# Nanobody substitutions against a cobinamide kinase/guanylyltransferase

The target is a bifunctional adenosylcobinamide kinase/adenosylcobinamide-phosphate guanylyltransferase from the Terrabacteria group, an enzyme of coenzyme B12 biosynthesis.

Target sequence: MVLVTGGCASGKRTFARGLGYEDADVADAVLDECRAICHVEKLVACFEGSMEELAGKLADKELVICREMGCGPVPARADDRELREKVGRLNAALAARATCVVRMVCGIPCVIKGQL

Starting nanobody (VHH): EVQLLESGGGLVQAGDSLRLSCAASGRTSSIYATGWFRQAPGKEREFVAAIYRSSGRTYYADSVKGRFTISRDNAKNTVYLQMNSLKPEDTAIYYCAANTRITELGPPDEEFYNYWGQGTQVTVSS

This is the structural model for those sequences.
Amino acid sequence: MVLVTGGCASGKRTFARGLGYEDADVADAVLDECRAICHVEKLVACFEGSMEELAGKLADKELVICREMGCGPVPARADDRELREKVGRLNAALAARATCVVRMVCGIPCVIKGQL
Amino acid sequence: EVQLLESGGGLVQAGDSLRLSCAASGRTSSIYATGWFRQAPGKEREFVAAIYRSSGRTYYADSVKGRFTISRDNAKNTVYLQMNSLKPEDTAIYYCAANTRITELGPPDEEFYNYWGQGTQVTVSS
Repeated sequence: MVLVTGGCASGKRTFARGLGYEDADVADAVLDECRAICHVEKLVACFEGSMEELAGKLADKELVICREMGCGPVPARADDRELREKVGRLNAALAARATCVVRMVCGIPCVIKGQL
Repeated sequence: EVQLLESGGGLVQAGDSLRLSCAASGRTSSIYATGWFRQAPGKEREFVAAIYRSSGRTYYADSVKGRFTISRDNAKNTVYLQMNSLKPEDTAIYYCAANTRITELGPPDEEFYNYWGQGTQVTVSS
């Protein structure tokens, strides 16, 4: 499993296309039969288990795209802070399982674990 | 930084099969996609087939669909073009090409590729 992380508009979807994953290959926040999945941070609010359990369900994907939420201002609402913390834990759990982790920074892919 | 070497070309009869290989060396882990192009005498170079290294997604020119199959062996850094049911119209120099950069262009576009091999001759006699 390859994990692609980064902030909003960091170029994650463009990078996935550069690996040969077209839009039809990528499920949008839905656990289905697609080879790849994006917006997995959106599953966090609805998921009733631990972030480790969610990462386990995602481990069979070839490519997982998850937003980084830890780089912005601290949210005023407690629910929003909890979501940000859970997404951070999801990313950590995904990264631990991944054979390759790519962080997108200003459209530049930075391999931070493994190799593509 | 990436070098590409084509092999497997030759002279064959119409209806025969031939397998081309493209061996990559240098910074091969930077390759996102590998393609084959061909140029017949007096014609413009044209797209034949391409494959992405990670996803394995393939692309084919309409003129070769169903006859040609592109494949990859990532452990050997080699891409293959299996050419079946060859026609005299398939006579050309076949070039291997590689893309190592993220771009808005796609595999059929020559400008998508930033490294090129020297080519291998395929001649199909009638």

The site centres on a target helix bearing Thr14, Phe15, Gly18 and Leu19, and the loop after it, Gly20 to Glu22. Target Asp25, Arg35 and Leu116 lie nearby. Numbering is sequential along each chain and follows no antibody scheme.

All structures and binding outcomes here are computer predictions, not measurements. Each mutant is built on and compared with the parent, the best design up to that point. Substitutions are always in the nanobody.

## 1. R57H and Y59H

In CDR2, Arg57 hydrogen-bonds to the target's Gly20 backbone and forms salt bridges with Glu22 and Asp25, while Tyr59 hydrogen-bonds to Glu22. Replacing both with histidine is predicted to be very harmful. The mutant has no reliable binding pose. Histidine may be unable to reproduce these polar contacts, though either substitution could be responsible.

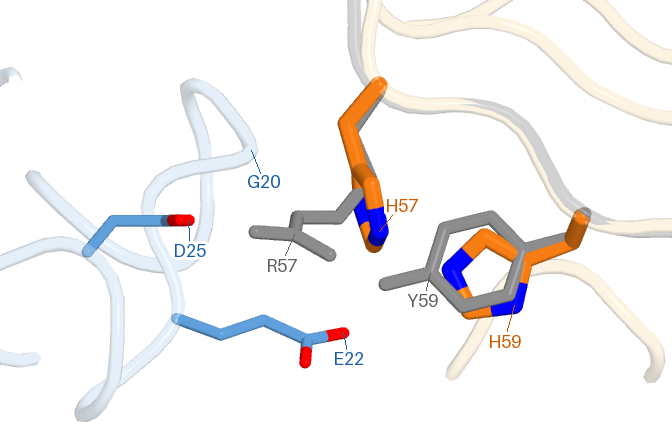
R57H and Y59H overlaid on the parent's pose near Gly20, Glu22 and Asp25, with old side chains gray, new ones orange and target residues blue. Here and below, any dashes link polar atoms that lie close in one sampled model; the description keeps to bonds found in a majority of the models.

## 2. S54T

Ser54 in CDR2 rests against target Leu19. Threonine here is predicted to be helpful, and this mutant becomes the parent. Thr54 touches the same leucine and finds no new partner. Its extra methyl group may fit that nonpolar surface more snugly.

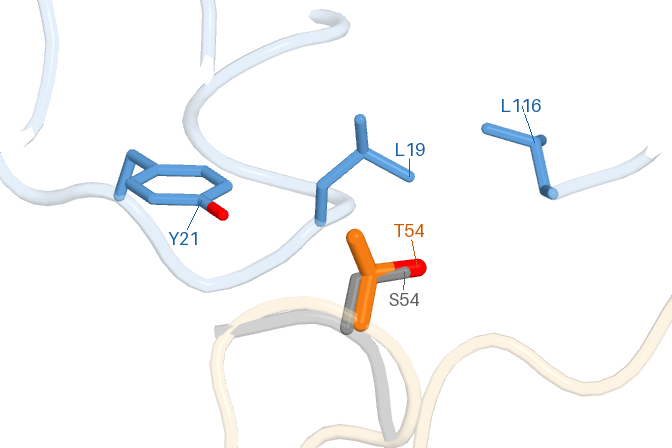
S54T with target Leu19, Tyr21 and Leu116.

## 3. T54S and E104Q

Thr54, against target Leu19, returns to serine, and CDR3's Glu104, which has no lasting target contact, becomes glutamine. The prediction is strongly harmful, with no dependable pose. Since the starting design docks with Ser54 and differs from this mutant only at position 104, suspicion falls on E104Q. The contacts do not explain why.

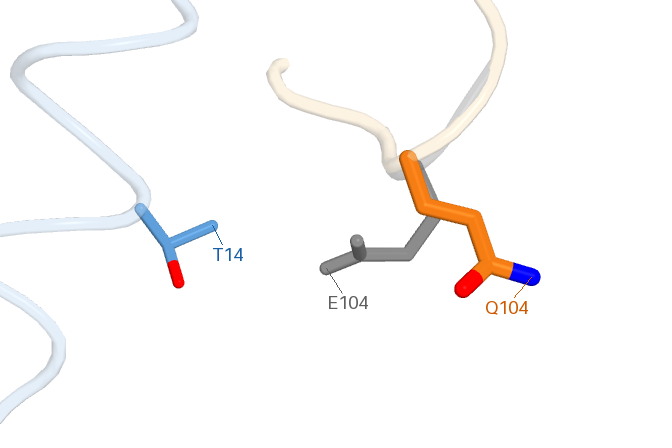
E104Q overlaid on the parent's pose, with target Thr14.

## 4. S55N and R57K

Ser55 in CDR2 lies against target Gly20 and Tyr21. It hydrogen-bonds to the backbones of Leu19 and Gly20, and its own backbone bonds to Leu19 and Arg35. Arg57 links Gly20, Glu22 and Asp25. Together, the substitutions are predicted to be very harmful.

Asn55 keeps the packing, the Gly20 bond and the main-chain pairing with Leu19, but loses the side-chain bond to Leu19 and the link to Arg35. Lys57 retains only the Asp25 salt bridge. Nanobody Tyr32 gains contact with target Gly18, apparently too little to offset the thinner polar network.

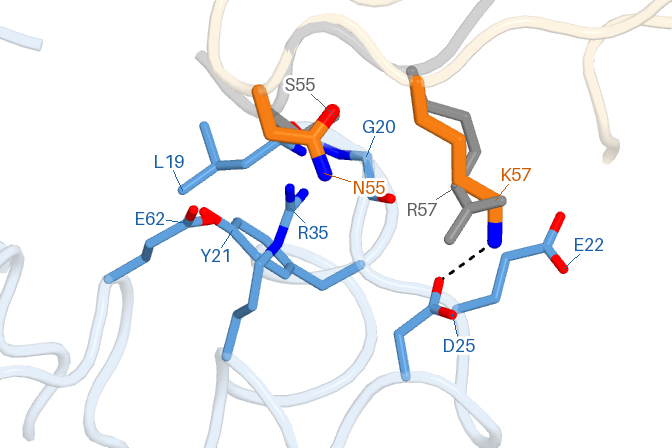
S55N and R57K with target Leu19 to Glu22, Asp25, Arg35 and Glu62.

## 5. R57K

Here only Arg57 changes, keeping its positive charge beside target Gly20, Glu22 and Asp25. Lysine is predicted to be harmful. It again pairs with Asp25 and loses Gly20 and Glu22, probably because its amine cannot span the partners that a broad guanidinium group can. The penalty is smaller than in mutant 4, suggesting that S55N carries its own cost.

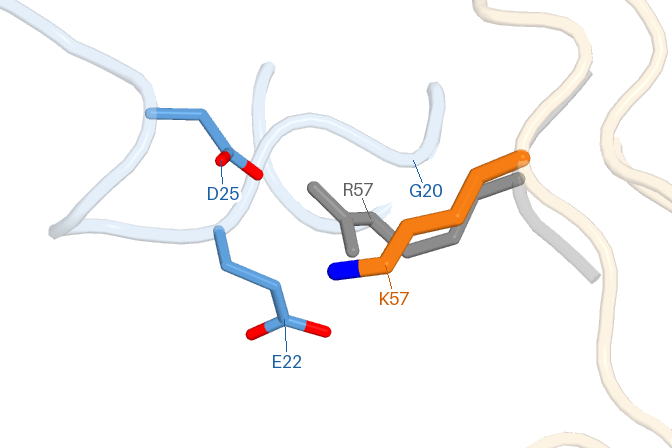
R57K with target Gly20, Glu22 and Asp25.

## 6. R57Y

Tyrosine now replaces Arg57 and its links to target Gly20, Glu22 and Asp25. This is expected to be severely harmful, and no convincing complex forms. A rigid aromatic ring probably cannot place a hydrogen-bond donor where the Gly20 backbone needs it.

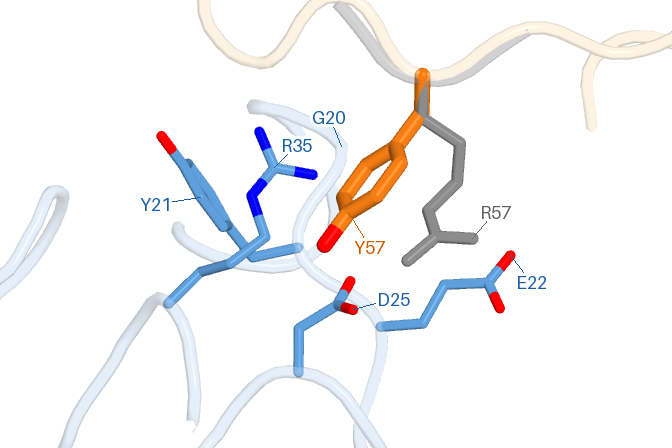
R57Y overlaid on the parent's pose, with target Gly20 to Glu22, Asp25 and Arg35.

## 7. Y32V

Tyr32 in CDR1 leans on Phe15 and Leu19 of the target helix. Valine proves very harmful in the prediction, leaving the binding pose uncertain. It is nonpolar too, but probably too short to cover the patch that the ring reaches.

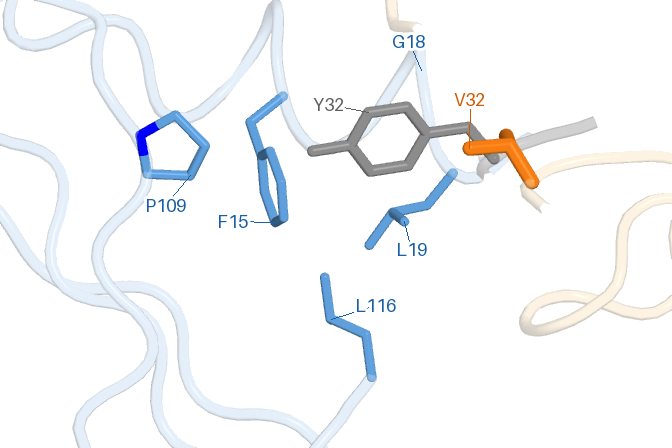
Y32V with target Phe15, Gly18, Leu19, Pro109 and Leu116.

## 8. Y59P

Tyr59 supplies a hydrogen bond to target Glu22. Changing it to proline is predicted to be harmful. The nanobody still docks, but Pro59 makes no consistent contact with the target. Proline has no donor for the carboxylate and may also strain the strand at the end of CDR2.

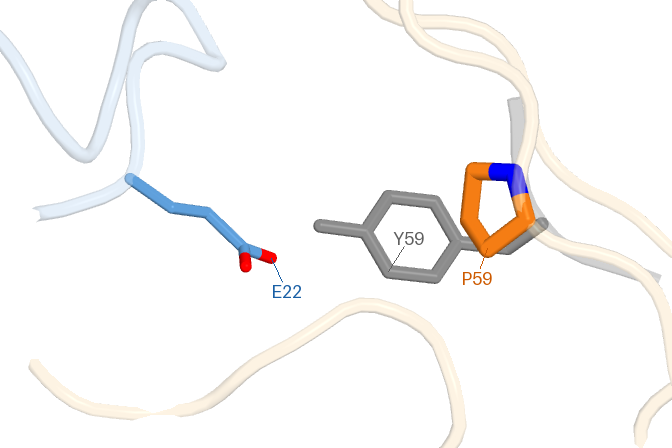
Y59P with target Glu22.

## 9. S55T

Ser55, bonded to target Leu19, Gly20 and Arg35, gains a methyl group. The substitution is predicted to be strongly harmful. Thr55 still touches Gly20 and Tyr21 and bonds to the Leu19 backbone, but the main-chain pairing and the bonds to Gly20 and Arg35 disappear. Nanobody Ile102 picks up target Pro109. Branching likely pushes CDR2 out of its close fit against the target loop.

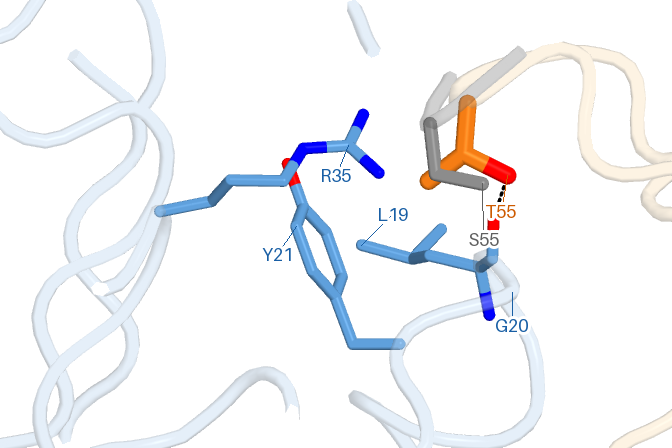
S55T with target Leu19, Gly20, Tyr21 and Arg35.

## 10. Y59F and I102V

Tyr59 bonds to target Glu22, and Ile102 in CDR3 sits against Thr14 and Phe15 in this parent. Trimming both is predicted to be very harmful, and no trustworthy pose emerges. Phenylalanine lacks the hydroxyl for Glu22, and valine offers the helix less surface. Their separate costs are unknown.

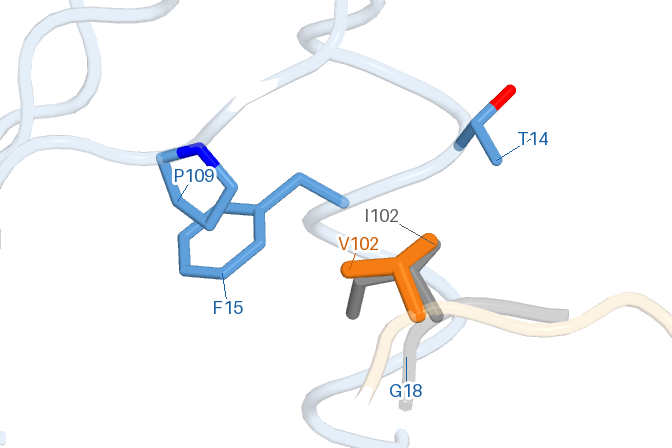
I102V with target Thr14, Phe15, Gly18 and Pro109.

## 11. S55G

Glycine removes the Ser55 side chain from its place against target Leu19, Gly20 and Tyr21. The computed effect is severely harmful, with no settled binding mode. Small size alone is apparently not enough: the hydroxyl's bonds are forfeited, and the loop may become too flexible.

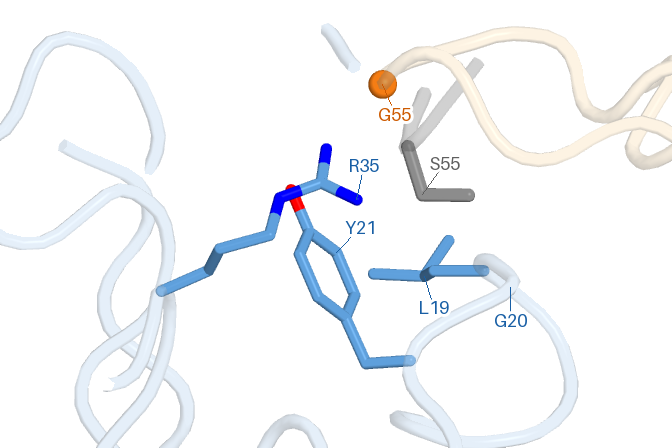
S55G overlaid on the parent's pose, with target Leu19, Gly20, Tyr21 and Arg35.

## 12. R53W and R57N

Arg53 in CDR2 hydrogen-bonds to the backbone of target Leu116. Arg57 engages Gly20, Glu22 and Asp25, but also sits close to the like-charged target Arg35. The pair of substitutions is predicted to be helpful, and both carry forward into the new parent.

Trp53 has no persistent target contact. Asn57 gives up the salt bridges, keeps the Gly20 backbone bond, and hydrogen-bonds to Asp25 and Arg35. Nanobody Tyr59 now also rests on target Glu22, and Ile102 on Gly18. A neutral amide both donates and accepts hydrogen bonds, so it may turn repulsion from Arg35 into a favorable contact. Neither substitution is tested alone, however, so the gain belongs to the pair.

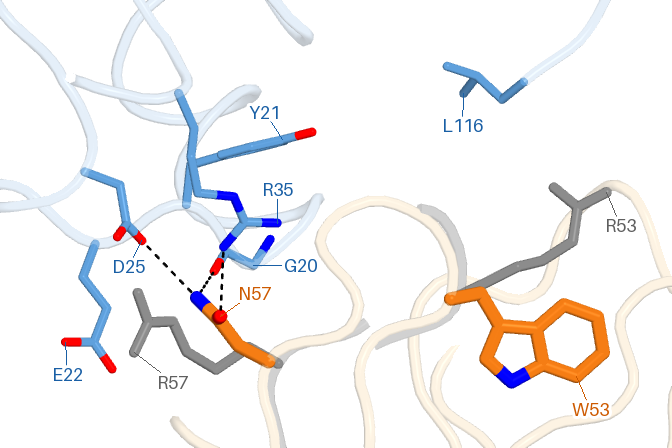
R57N and R53W with target Gly20 to Glu22, Asp25, Arg35 and Leu116.

## 13. Y52F and Y59L

Tyr52 in CDR2 covers target Gly18, Leu19 and Gly20, while Tyr59 touches and bonds to Glu22. This mutant is predicted to be very harmful. The nanobody adopts a different pose, with Phe52 against target Val30 and Leu59 making no stable contact. Losing the Glu22 bond may contribute, but the roles of the two substitutions cannot be separated.

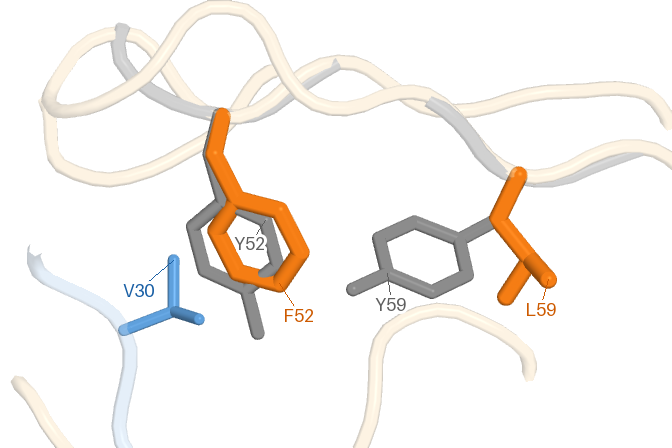
Y52F and Y59L with target Val30, the parent overlaid on the mutant's pose.

## 14. I102L

Ile102 now contacts Thr14, Phe15 and Gly18 on the target helix. Its isomer leucine is predicted to be harmless, making about no difference, so the parent stays. Leu102 touches only Phe15, and nanobody Tyr59 stops packing against Glu22. Nonpolar contact with Phe15 may be what matters most here.

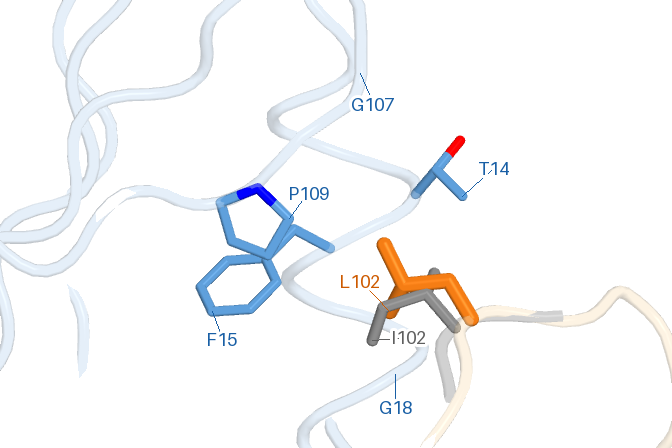
I102L with target Thr14, Phe15, Gly18, Gly107 and Pro109.

## 15. S55D

Aspartate puts a negative charge at Ser55, which bonds to target Leu19, Gly20 and Arg35. It is expected to be highly harmful, and the complex has no credible pose. Despite the nearby arginine, a carboxylate probably suits this spot poorly, since it is bulkier than a hydroxyl and cannot donate to backbone carbonyls.

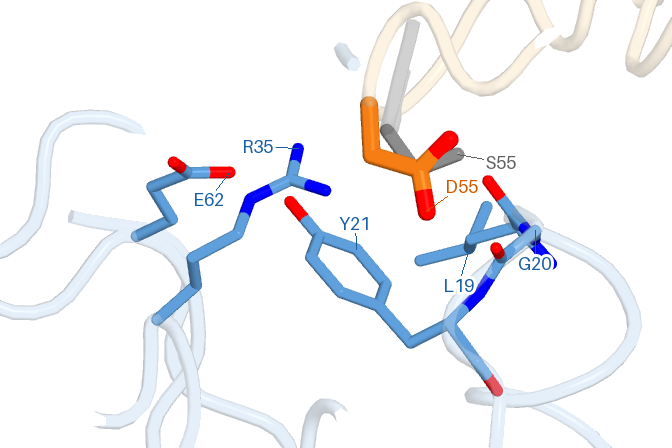
S55D overlaid on the parent's pose, with target Leu19 to Tyr21, Arg35 and Glu62.

## 16. S55T and N57F

Ser55 holds the target backbone at Leu19 and Gly20, and Asn57 bonds to Gly20, Asp25 and Arg35. Changing both is predicted to be severely harmful, with no reliable docking. S55T was already costly in an earlier parent, and phenylalanine cannot make the amide's hydrogen bonds, so both may contribute.

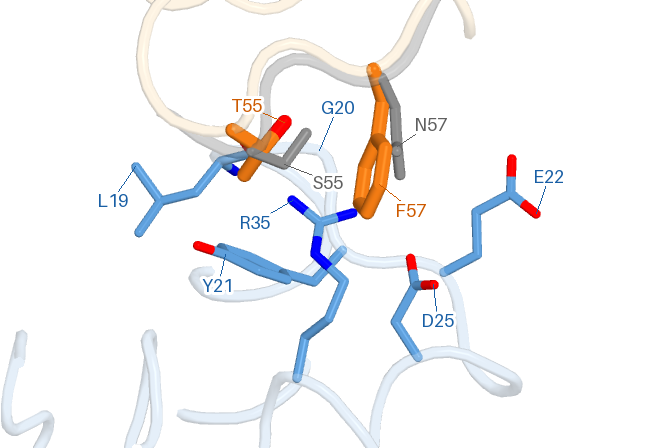
N57F and S55T overlaid on the parent's pose, with target Leu19 to Glu22, Asp25 and Arg35.

## 17. S55V

Valine replaces Ser55 against target Leu19, Gly20 and Tyr21. The prediction is very harmful, and the pose is unresolved. Valine combines threonine's branching with the absence of a hydroxyl, likely crowding the loop while leaving its polar backbone unsatisfied.

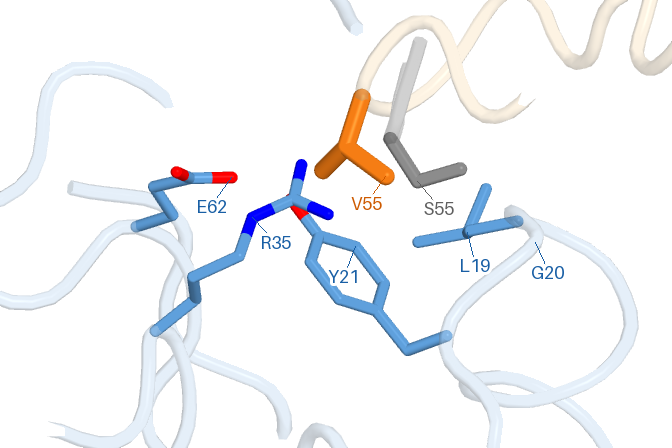
S55V overlaid on the parent's pose, with target Leu19 to Tyr21, Arg35 and Glu62.

## 18. S55I and N57A

Ser55 and Asn57, which together bond to target Leu19, Gly20, Asp25 and Arg35, both become nonpolar. This is predicted to be strongly harmful, and no clear pose is found. Neither new side chain can hydrogen-bond, and isoleucine probably crowds the loop, although the two effects cannot be told apart.

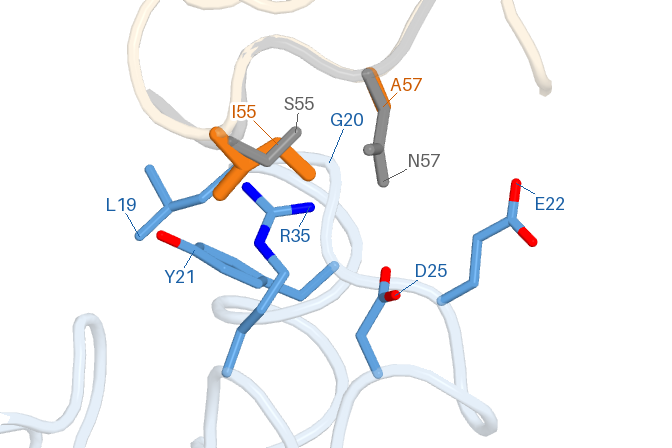
S55I and N57A overlaid on the parent's pose, with target Leu19 to Glu22, Asp25 and Arg35.

## The best design

Mutant 12 is the best overall, carrying R53W, S54T and R57N. It is predicted to bind far better than the starting nanobody, with moderate confidence in the modelled interface.

Final sequence: EVQLLESGGGLVQAGDSLRLSCAASGRTSSIYATGWFRQAPGKEREFVAAIYWTSGNTYYADSVKGRFTISRDNAKNTVYLQMNSLKPEDTAIYYCAANTRITELGPPDEEFYNYWGQGTQVTVSS

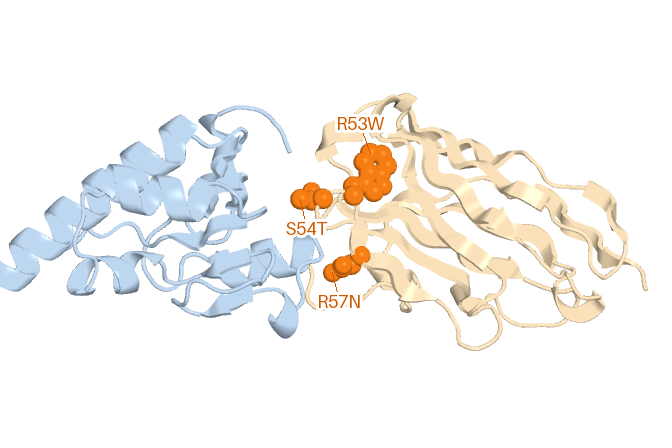
The final complex, with the target pale blue, the nanobody pale orange and side chains that differ from the start as orange spheres.

## What this target wants

The predictions favor a CDR2 fitted closely to the target backbone at Leu19 and Gly20. Nanobody position 55 wants serine, small and unbranched with a hydroxyl; every mutant that replaces it fares far worse. At position 57, the favored side chains hydrogen-bond to Gly20 and reach Asp25. Arginine does so, as does the asparagine that arrives with Trp53 and also engages Arg35. Tyr59 provides the donor for target Glu22.

On the target helix, the predictions favor nonpolar cover: the nanobody's Tyr32 ring over Phe15 and Leu19, Tyr52 along Gly18 to Gly20, Thr54 on Leu19, and isoleucine or leucine at 102 against Phe15.

They argue against lysine or tyrosine at 57, against shrinking Tyr32 and against removing the Tyr59 hydroxyl. Glu104 also appears worth keeping, even though it makes no steady contact with the target.